# Side-chain swaps in an antibody Fv against an RNA 2',3'-cyclic phosphodiesterase

The site on this Chloroflexota RNA 2',3'-cyclic phosphodiesterase poses a problem of mixed chemistry. A polar loop carries opposite charges close together, with a glutamine-bearing helix to one side and a patch of aromatic rings and arginines to the other. A binder has to cover the nonpolar surface while offering partners to the polar groups it buries.

Target sequence, possibly one domain of the enzyme: MEQVRAFIAIELTAELKRALALIQSRLKTESRSPVKWVEPDSTHLTLKFLGSVDSEKIEEITSVMSTAARGIGPFELELNGLGVFPGPRQVHVIWVGLGGDLTRLGQLQQRIETGLIPLGFTPESRAFSPHLTLARVRDNTTPGERQQLGRTVEGAQLMSAGSLHVDSVHLIRSQLTRQGAIYSRLRTVKLD

Starting Fv: VH: EVQLVESGGGLVQPGGSLRLSCSASGFTLDDAYMHWVRQVPGKGLVWISFTRGDNSLIAYADSVRGRFIISRDNAKNTLYLEMNNLRGEDTAVYYCARWGKFSEDWGQGTLVTVSS VL: DIQLTQSPDSLAVSLGERATINCKSSQSLFYDDFYASRLNWYQQRPGQPPRLLIHWASVRASGVPDRFSGSGFGTDFTLTITSLQAEDVAIYYCQQDKKLPVTFGQGTKLEIK

A model of the two together, with the target as the first chain:
Amino acid sequence: MEQVRAFIAIELTAELKRALALIQSRLKTESRSPVKWVEPDSTHLTLKFLGSVDSEKIEEITSVMSTAARGIGPFELELNGLGVFPGPRQVHVIWVGLGGDLTRLGQLQQRIETGLIPLGFTPESRAFSPHLTLARVRDNTTPGERQQLGRTVEGAQLMSAGSLHVDSVHLIRSQLTRQGAIYSRLRTVKLD
Amino acid sequence: EVQLVESGGGLVQPGGSLRLSCSASGFTLDDAYMHWVRQVPGKGLVWISFTRGDNSLIAYADSVRGRFIISRDNAKNTLYLEMNNLRGEDTAVYYCARWGKFSEDWGQGTLVTVSS
Amino acid sequence: DIQLTQSPDSLAVSLGERATINCKSSQSLFYDDFYASRLNWYQQRPGQPPRLLIHWASVRASGVPDRFSGSGFGTDFTLTITSLQAEDVAIYYCQQDKKLPVTFGQGTKLEIK
Repeated sequence: MEQVRAFIAIELTAELKRALALIQSRLKTESRSPVKWVEPDSTHLTLKFLGSVDSEKIEEITSVMSTAARGIGPFELELNGLGVFPGPRQVHVIWVGLGGDLTRLGQLQQRIETGLIPLGFTPESRAFSPHLTLARVRDNTTPGERQQLGRTVEGAQLMSAGSLHVDSVHLIRSQLTRQGAIYSRLRTVKLD
Repeated sequence: EVQLVESGGGLVQPGGSLRLSCSASGFTLDDAYMHWVRQVPGKGLVWISFTRGDNSLIAYADSVRGRFIISRDNAKNTLYLEMNNLRGEDTAVYYCARWGKFSEDWGQGTLVTVSS
Repeated sequence: DIQLTQSPDSLAVSLGERATINCKSSQSLFYDDFYASRLNWYQQRPGQPPRLLIHWASVRASGVPDRFSGSGFGTDFTLTITSLQAEDVAIYYCQQDKKLPVTFGQGTKLEIK
């Protein structure tokens, strides 16, 4: 049977994607380090990576998503803070955090994790940290450049203009091509 | 200051039961991922179980599934491990731990000895 | 289950010299989130709980001296200790948390020669 690479995520609005692009533009002005900036159109709020799954399992996964969404009405999130991974002395990833109704977001994510266990998907053993990736630091970046980039991100002011109305959760297929990853929706589940 | 303090270890006969506690201070258990890891004296580390939130997500190693019950009481800020039908191979130092995304906290451990 | 095999089982190294410990995973530990490997290194001194040294294969935990470094990707990983100090006498473990059950390597005992 056909294998598909998939993940479960909340998609961003055009408005939030523009907000991410503005943040990236400001950080580009303040840093000359070799950083690969993520295109906002390729950015998702990922709740669960599934890896390669049999296409026959898509309906069962969708049923889990539907059950998880039951009783969770639409909610609001907002951009909240800039951060780095793993830390400002050894930056590998630059991200923006999320605020707003983190309670409903956490409930949704937890229910998805729990419902996927019978289908053979192992839950995470460490805390869920909702975020949106802005950039990846290139492998040839020196330790000094990484530290300077970390200081730049820590000193940056985030305009908190971006918000996200969450009314659905999606099962998304990713396909790796020579030109990069291609994303398509496999399924959509609305919040009550 | 974060502290995790295990208690409740001791000597128990095979087939017996024991309940371990892990008192947390310096943080609340509310959304923490709390783990139990054991170590037979002179041997390596073996992961046993974790719980998240108000006991809504729980996982166990196969060697303890059906015999051990992890739980938490967030109001008392305490993690528990109820151990039933104990066997000689359960003899170990038992650690509780908080595993965050970027950091960890470990207790000092409590010794459980299963011997006739 | 993902098995982790460390080598060597023990080693003795002179003060100020370099120690190298290897860890091999039975499956790739690459994880899409943060695009890094889910491999951690721990130090355990006698009578103490484990201490996180390295997370995500290469990132020193808070308070860990510069002489500790991790490298590797996918299935093959290395912990390197330069300028060995007396307080570095311990057992070192690798650990993966990509998949349940969480598993540890068998440990490597480091001694001063």

The structures are predicted, and every effect on binding comes from computed assessment of those interfaces, not from experiment. Numbering runs sequentially along each chain and follows no antibody scheme. Binder residues are labelled heavy or light, and all others belong to the target. Each mutant is built on and compared with the incumbent, the best design so far.

## 1. Heavy F50→H and heavy S103→N

This pair of swaps is predicted to be neutral, and the starting design remains the incumbent. Heavy F50, in CDR-H2, rests against target S125, whereas the smaller, more polar histidine only grazes P123, E124 and S125. Heavy 103, in CDR-H3, brushes R126 as either serine or asparagine. New contacts elsewhere, including a hydrogen bond from heavy D54 to Q110, may offset the looser fit.

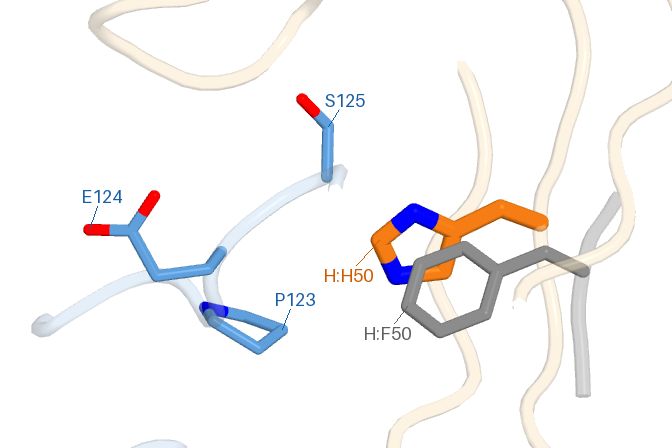
Heavy F50→H beside target P123, E124 and S125, with the old side chain gray, the new one orange and target residues blue, as in all close-ups. Only one of the repeated predictions is pictured each time, with dashes for its possible hydrogen bonds; the text follows the consensus of the predictions, so the two can differ.

## 2. Heavy K101→V and light D32→K

Computed binding is essentially unchanged, so neither swap is kept. In CDR-H3, heavy V101 settles against target A127, which the lysine only skims. In CDR-L1, the charge reversal removes light D32's salt bridge to R5 and its contact with F49. Heavy R52 meanwhile gains a salt bridge to E113, so gains and losses may cancel.

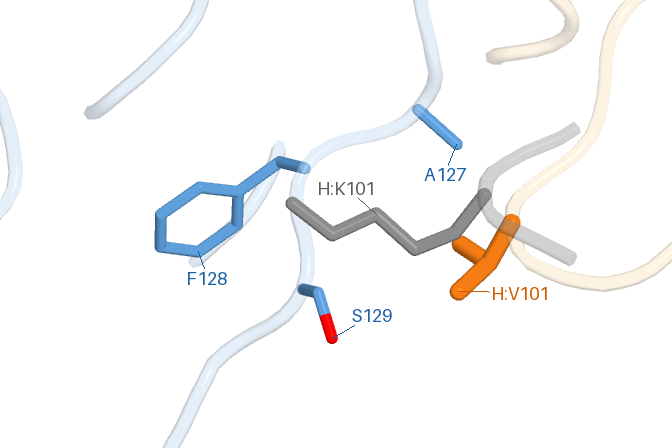
Heavy K101→V near target A127, F128 and S129, with the old binder laid onto the new pose.

## 3. Heavy W99→R and heavy K101→E

These CDR-H3 swaps are strongly disfavored by the calculation and are discarded. Heavy W99 lies against target R126, an arrangement suited to an aromatic ring and a flat cation, while heavy K101 is peripheral. The mutant has no reliable pose, so its contacts cannot be read. Placing one arginine against another is a plausible cause, although the glutamate may contribute.

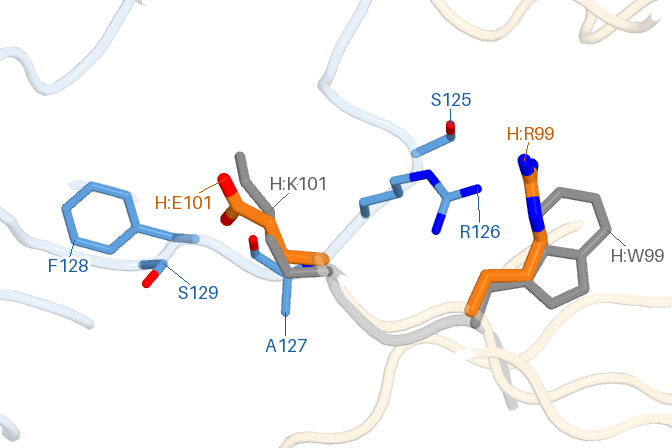
Heavy W99→R and K101→E with target residues S125 through S129.

## 4. Light Y31→H and light F34→Y

The two CDR-L1 swaps are predicted to boost binding, and the mutant becomes the incumbent. Light Y31 contacts target F49 and hydrogen-bonds to E124, but the histidine only approaches E124. Light Y34 keeps the phenylalanine's contact with F85 while giving up V93 and H131. These thinner contacts do not explain the gain, though light R38 no longer sits close to the like-charged R126, which may relieve repulsion.

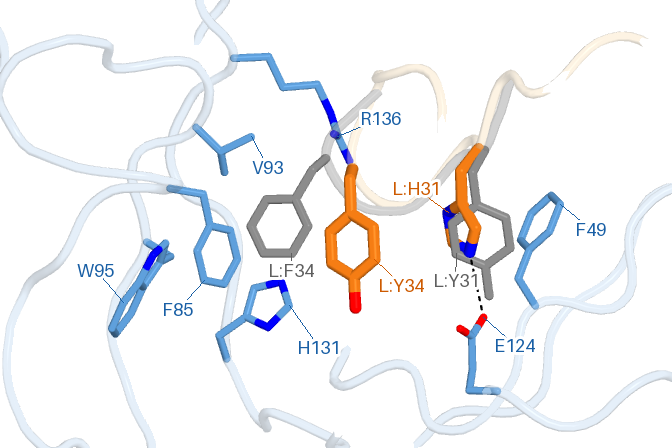
Light Y31→H and F34→Y among target F49, F85, V93, W95, E124, H131 and R136.

## 5. Heavy D31→N and light Y35→G

Computed binding goes down, and the incumbent stands. Heavy D31, in CDR-H1, has only a marginal contact with target Q110, which the asparagine does not maintain. Light Y35 lies against R136, and glycine removes that ring while probably making CDR-L1 more flexible. This seems the larger loss, but heavy R52 also gives up its hydrogen bond to Q109.

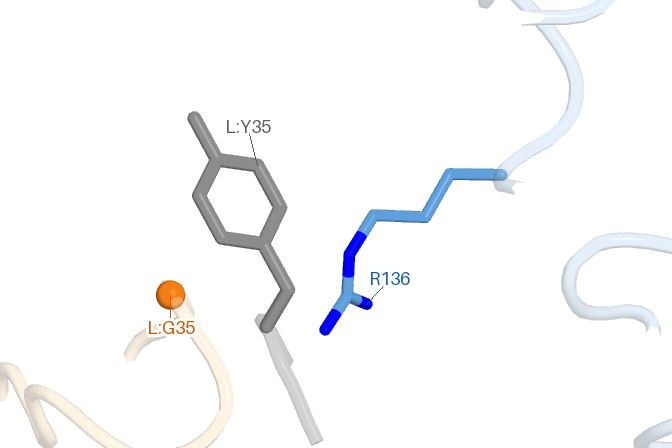
Light Y35→G beside target R136.

## 6. Heavy F50→H and light R38→K

This combination is predicted to diminish binding sharply and is dropped. Heavy H50 again loosens the contact with target S125, and here with P123 too. Light K38, in CDR-L1, preserves the arginine's salt bridge to E124, so the contacts hardly account for so large a fall. Because the histidine is tolerated in mutant 1, arginine's broader hydrogen-bonding group may matter, but the backgrounds and partner swaps differ.

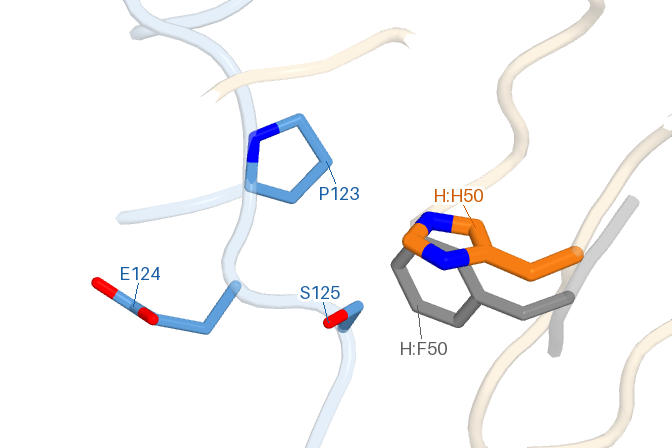
Heavy F50→H with target P123, E124 and S125.

## 7. Heavy L57→N and light R38→P

The calculation heavily disfavors this mutant, leaving the incumbent in place. Heavy L57, in CDR-H2, fits between target P123 and the helix residues Q110 and T114, where the polar asparagine makes only glancing contact. Light P38 abandons the salt bridge to E124 and may distort its loop. Either loss could account for the result.

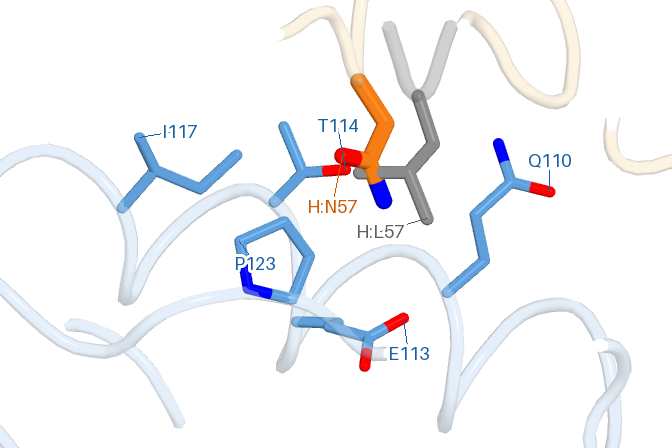
Heavy L57→N near target Q110, E113, T114, I117 and P123.

## 8. Heavy W99→K and heavy F102→M

Replacing these CDR-H3 rings is predicted to be highly deleterious, and both are retained. Heavy K99 scarcely reaches target R126, which the tryptophan covers. Heavy M102 merely brushes P86, whereas the phenylalanine rests on both F85 and P86. Heavy H35 and heavy F50 also lose their packing against S125. As in mutant 3, a cation at heavy 99 appears ill suited to R126, though neither mutant isolates it.

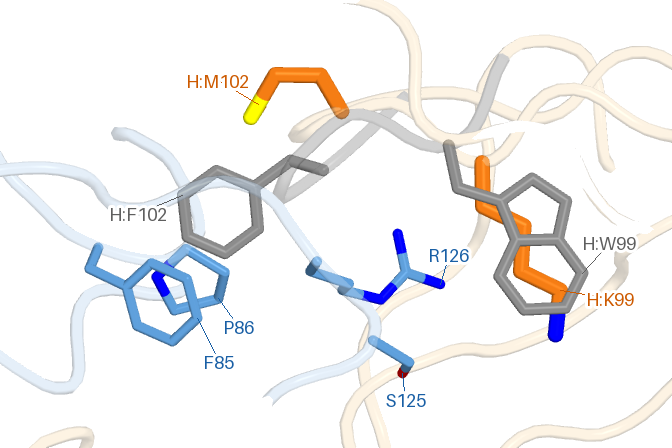
Heavy W99→K and F102→M with target F85, P86, S125 and R126.

## 9. Heavy D54→H and light R60→Y

No appreciable change in binding is predicted, so the incumbent stays. Heavy 54, in CDR-H2, loses a faint contact with target Q110. In CDR-L2, light Y60 removes a positive charge near R89 but hardly engages that residue. Both positions seem to lie at the rim, where solvent can screen charges.

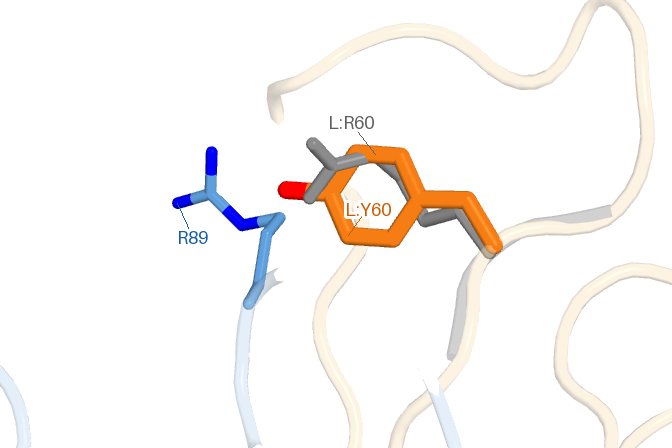
Light R60→Y beside target R89, with the old binder laid onto the new pose.

## 10. Heavy Y33→D and light Y35→F

Computed binding goes down steeply, and the swaps are set aside. Heavy Y33, in CDR-H1, spans target S125, R126 and A127, while the short aspartate only grazes A127. Neighboring heavy H35 also loses its hydrogen bond to the S125 backbone. Light F35 keeps the tyrosine's contact with R136 and hydrogen-bonds to H92 through its backbone, making the missing heavy-chain ring the likelier cause.

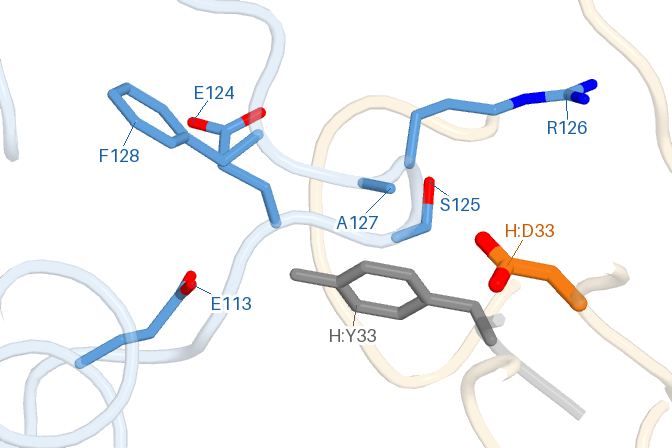
Heavy Y33→D with target E113 and residues E124 through F128.

## 11. Heavy D54→S and light D33→N

Removing these acidic groups is predicted to be beneficial, and this mutant takes over as incumbent. Heavy S54 lets go of the faint contact with target Q110. In CDR-L1, light D33 makes a backbone hydrogen bond to R136, whereas light N33 makes one to H131 and nestles against T46. Light Y34 now hydrogen-bonds to the S129 backbone, and light H31 closes on E124. The neutral amide may let this loop seat better, although the serine's share is unknown.

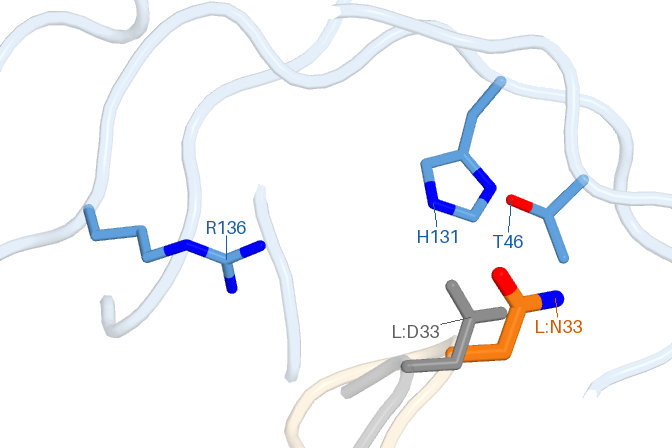
Light D33→N near target T46, H131 and R136.

## 12. Heavy Y33→F and light Y34→N

The mutant is predicted to diminish binding and is not carried forward. Heavy F33 preserves the tyrosine's contacts with target S125, R126 and A127. Light N34, however, loses the ring's contacts with F85, S129 and H131, along with the hydrogen bond to S129. Light N33 also releases T46 and H131, suggesting that an aromatic at light 34 supports the surrounding loop.

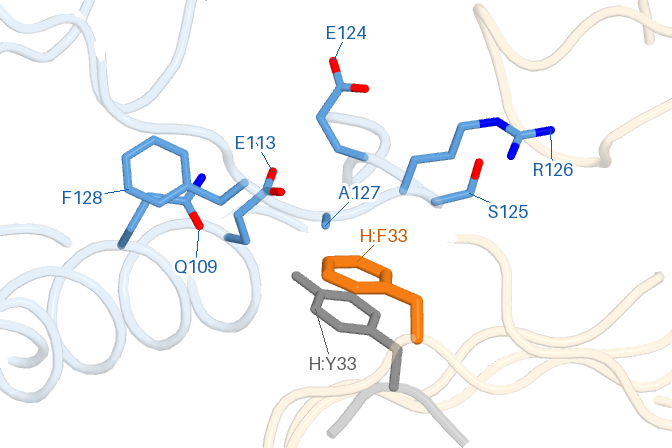
Heavy Y33→F with target Q109, E113 and residues E124 through F128.

## 13. Light A36→N and light V59→G

The calculation favors this pair, which gives a new incumbent. Light A36, in CDR-L1, and light V59, in CDR-L2, both start against target P86. The asparagine instead contacts and hydrogen-bonds to H92, while the glycine largely withdraws. Light H55, in the framework, gains a hydrogen bond to the P86 backbone, and heavy F102 engages F85. These gains plausibly outweigh losses such as the hydrogen bond from light S58 to Q90.

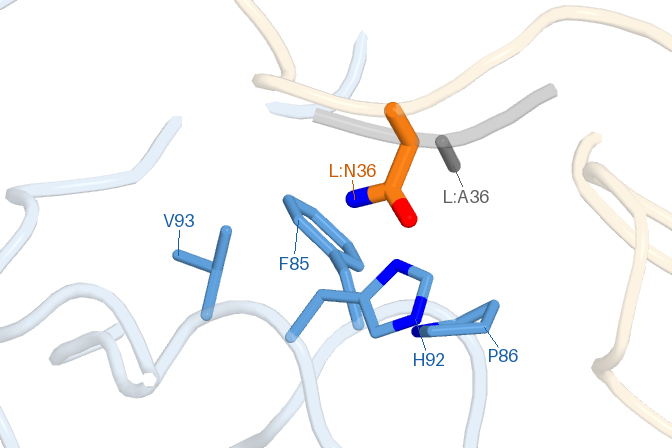
Light A36→N among target F85, P86, H92 and V93.

## 14. Heavy E104→K and light D97→Y

These swaps are predicted to be severely deleterious, and the incumbent is retained. Heavy E104, in CDR-H3, and light D97, in CDR-L3, both form salt bridges with target R126. The mutant removes both carboxylates, introduces a like charge and yields no trustworthy pose. Loss of charge pairing around R126 is the natural inference.

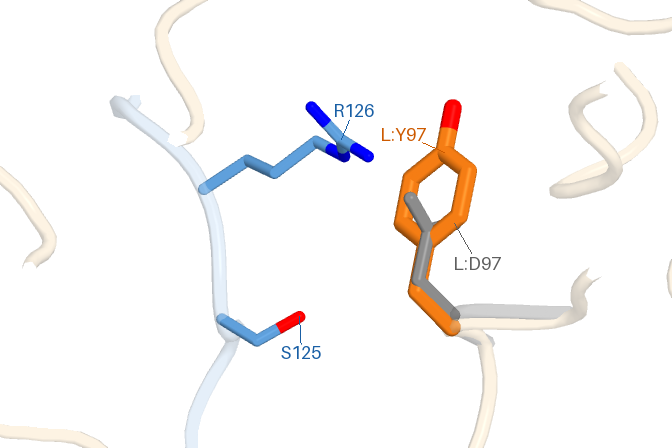
Light D97→Y near target S125 and R126, with the mutant laid onto the earlier design's pose.

## What the predictions favor at this site

The best design is mutant 13, which carries heavy D54→S and light Y31→H, D33→N, F34→Y, A36→N and V59→G. Its interface is modelled with confidence, and its predicted binding is far better than that of the starting Fv.

Final Fv: VH: EVQLVESGGGLVQPGGSLRLSCSASGFTLDDAYMHWVRQVPGKGLVWISFTRGSNSLIAYADSVRGRFIISRDNAKNTLYLEMNNLRGEDTAVYYCARWGKFSEDWGQGTLVTVSS VL: DIQLTQSPDSLAVSLGERATINCKSSQSLFHDNYYNSRLNWYQQRPGQPPRLLIHWASGRASGVPDRFSGSGFGTDFTLTITSLQAEDVAIYYCQQDKKLPVTFGQGTKLEIK

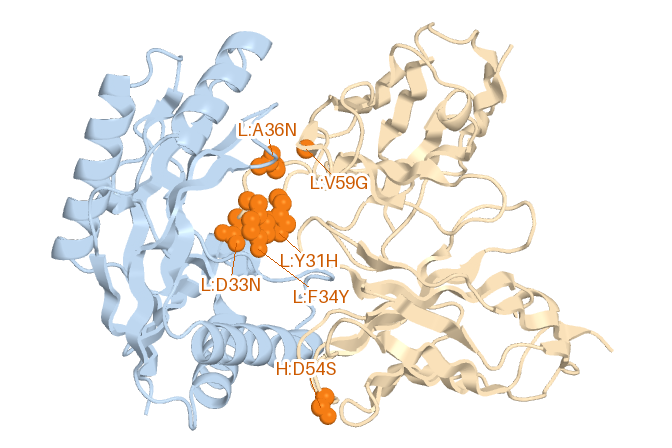
The whole final complex, with the target pale blue, the binder pale orange and side chains that differ from the start as orange spheres.

Because every mutant carries paired swaps, preferences at single positions remain inferences. The target loop from P123 to A127 appears to carry the interface. The predictions favor surrounding R126 with carboxylates at heavy 104 and light 97 and aromatic rings at heavy 33 and 99. They also favor keeping heavy H35 and heavy F50 at S125, light R38 opposite E124, and the nonpolar heavy L57 against P123.

On the adjoining patch, the calculation prefers rings at heavy 102 and light 34 for F85, and at light 35 for R136. Neutral hydrogen-bonding residues suit the nearby histidines, with asparagine at light 33 by H131 and at light 36 by H92. Heavy 54 and light 60 appear tolerant. The changes to avoid are new positive charge beside R126, loss of its acidic partners, replacement of light R38 even by lysine, and exchange of the interface rings for small or flexible side chains.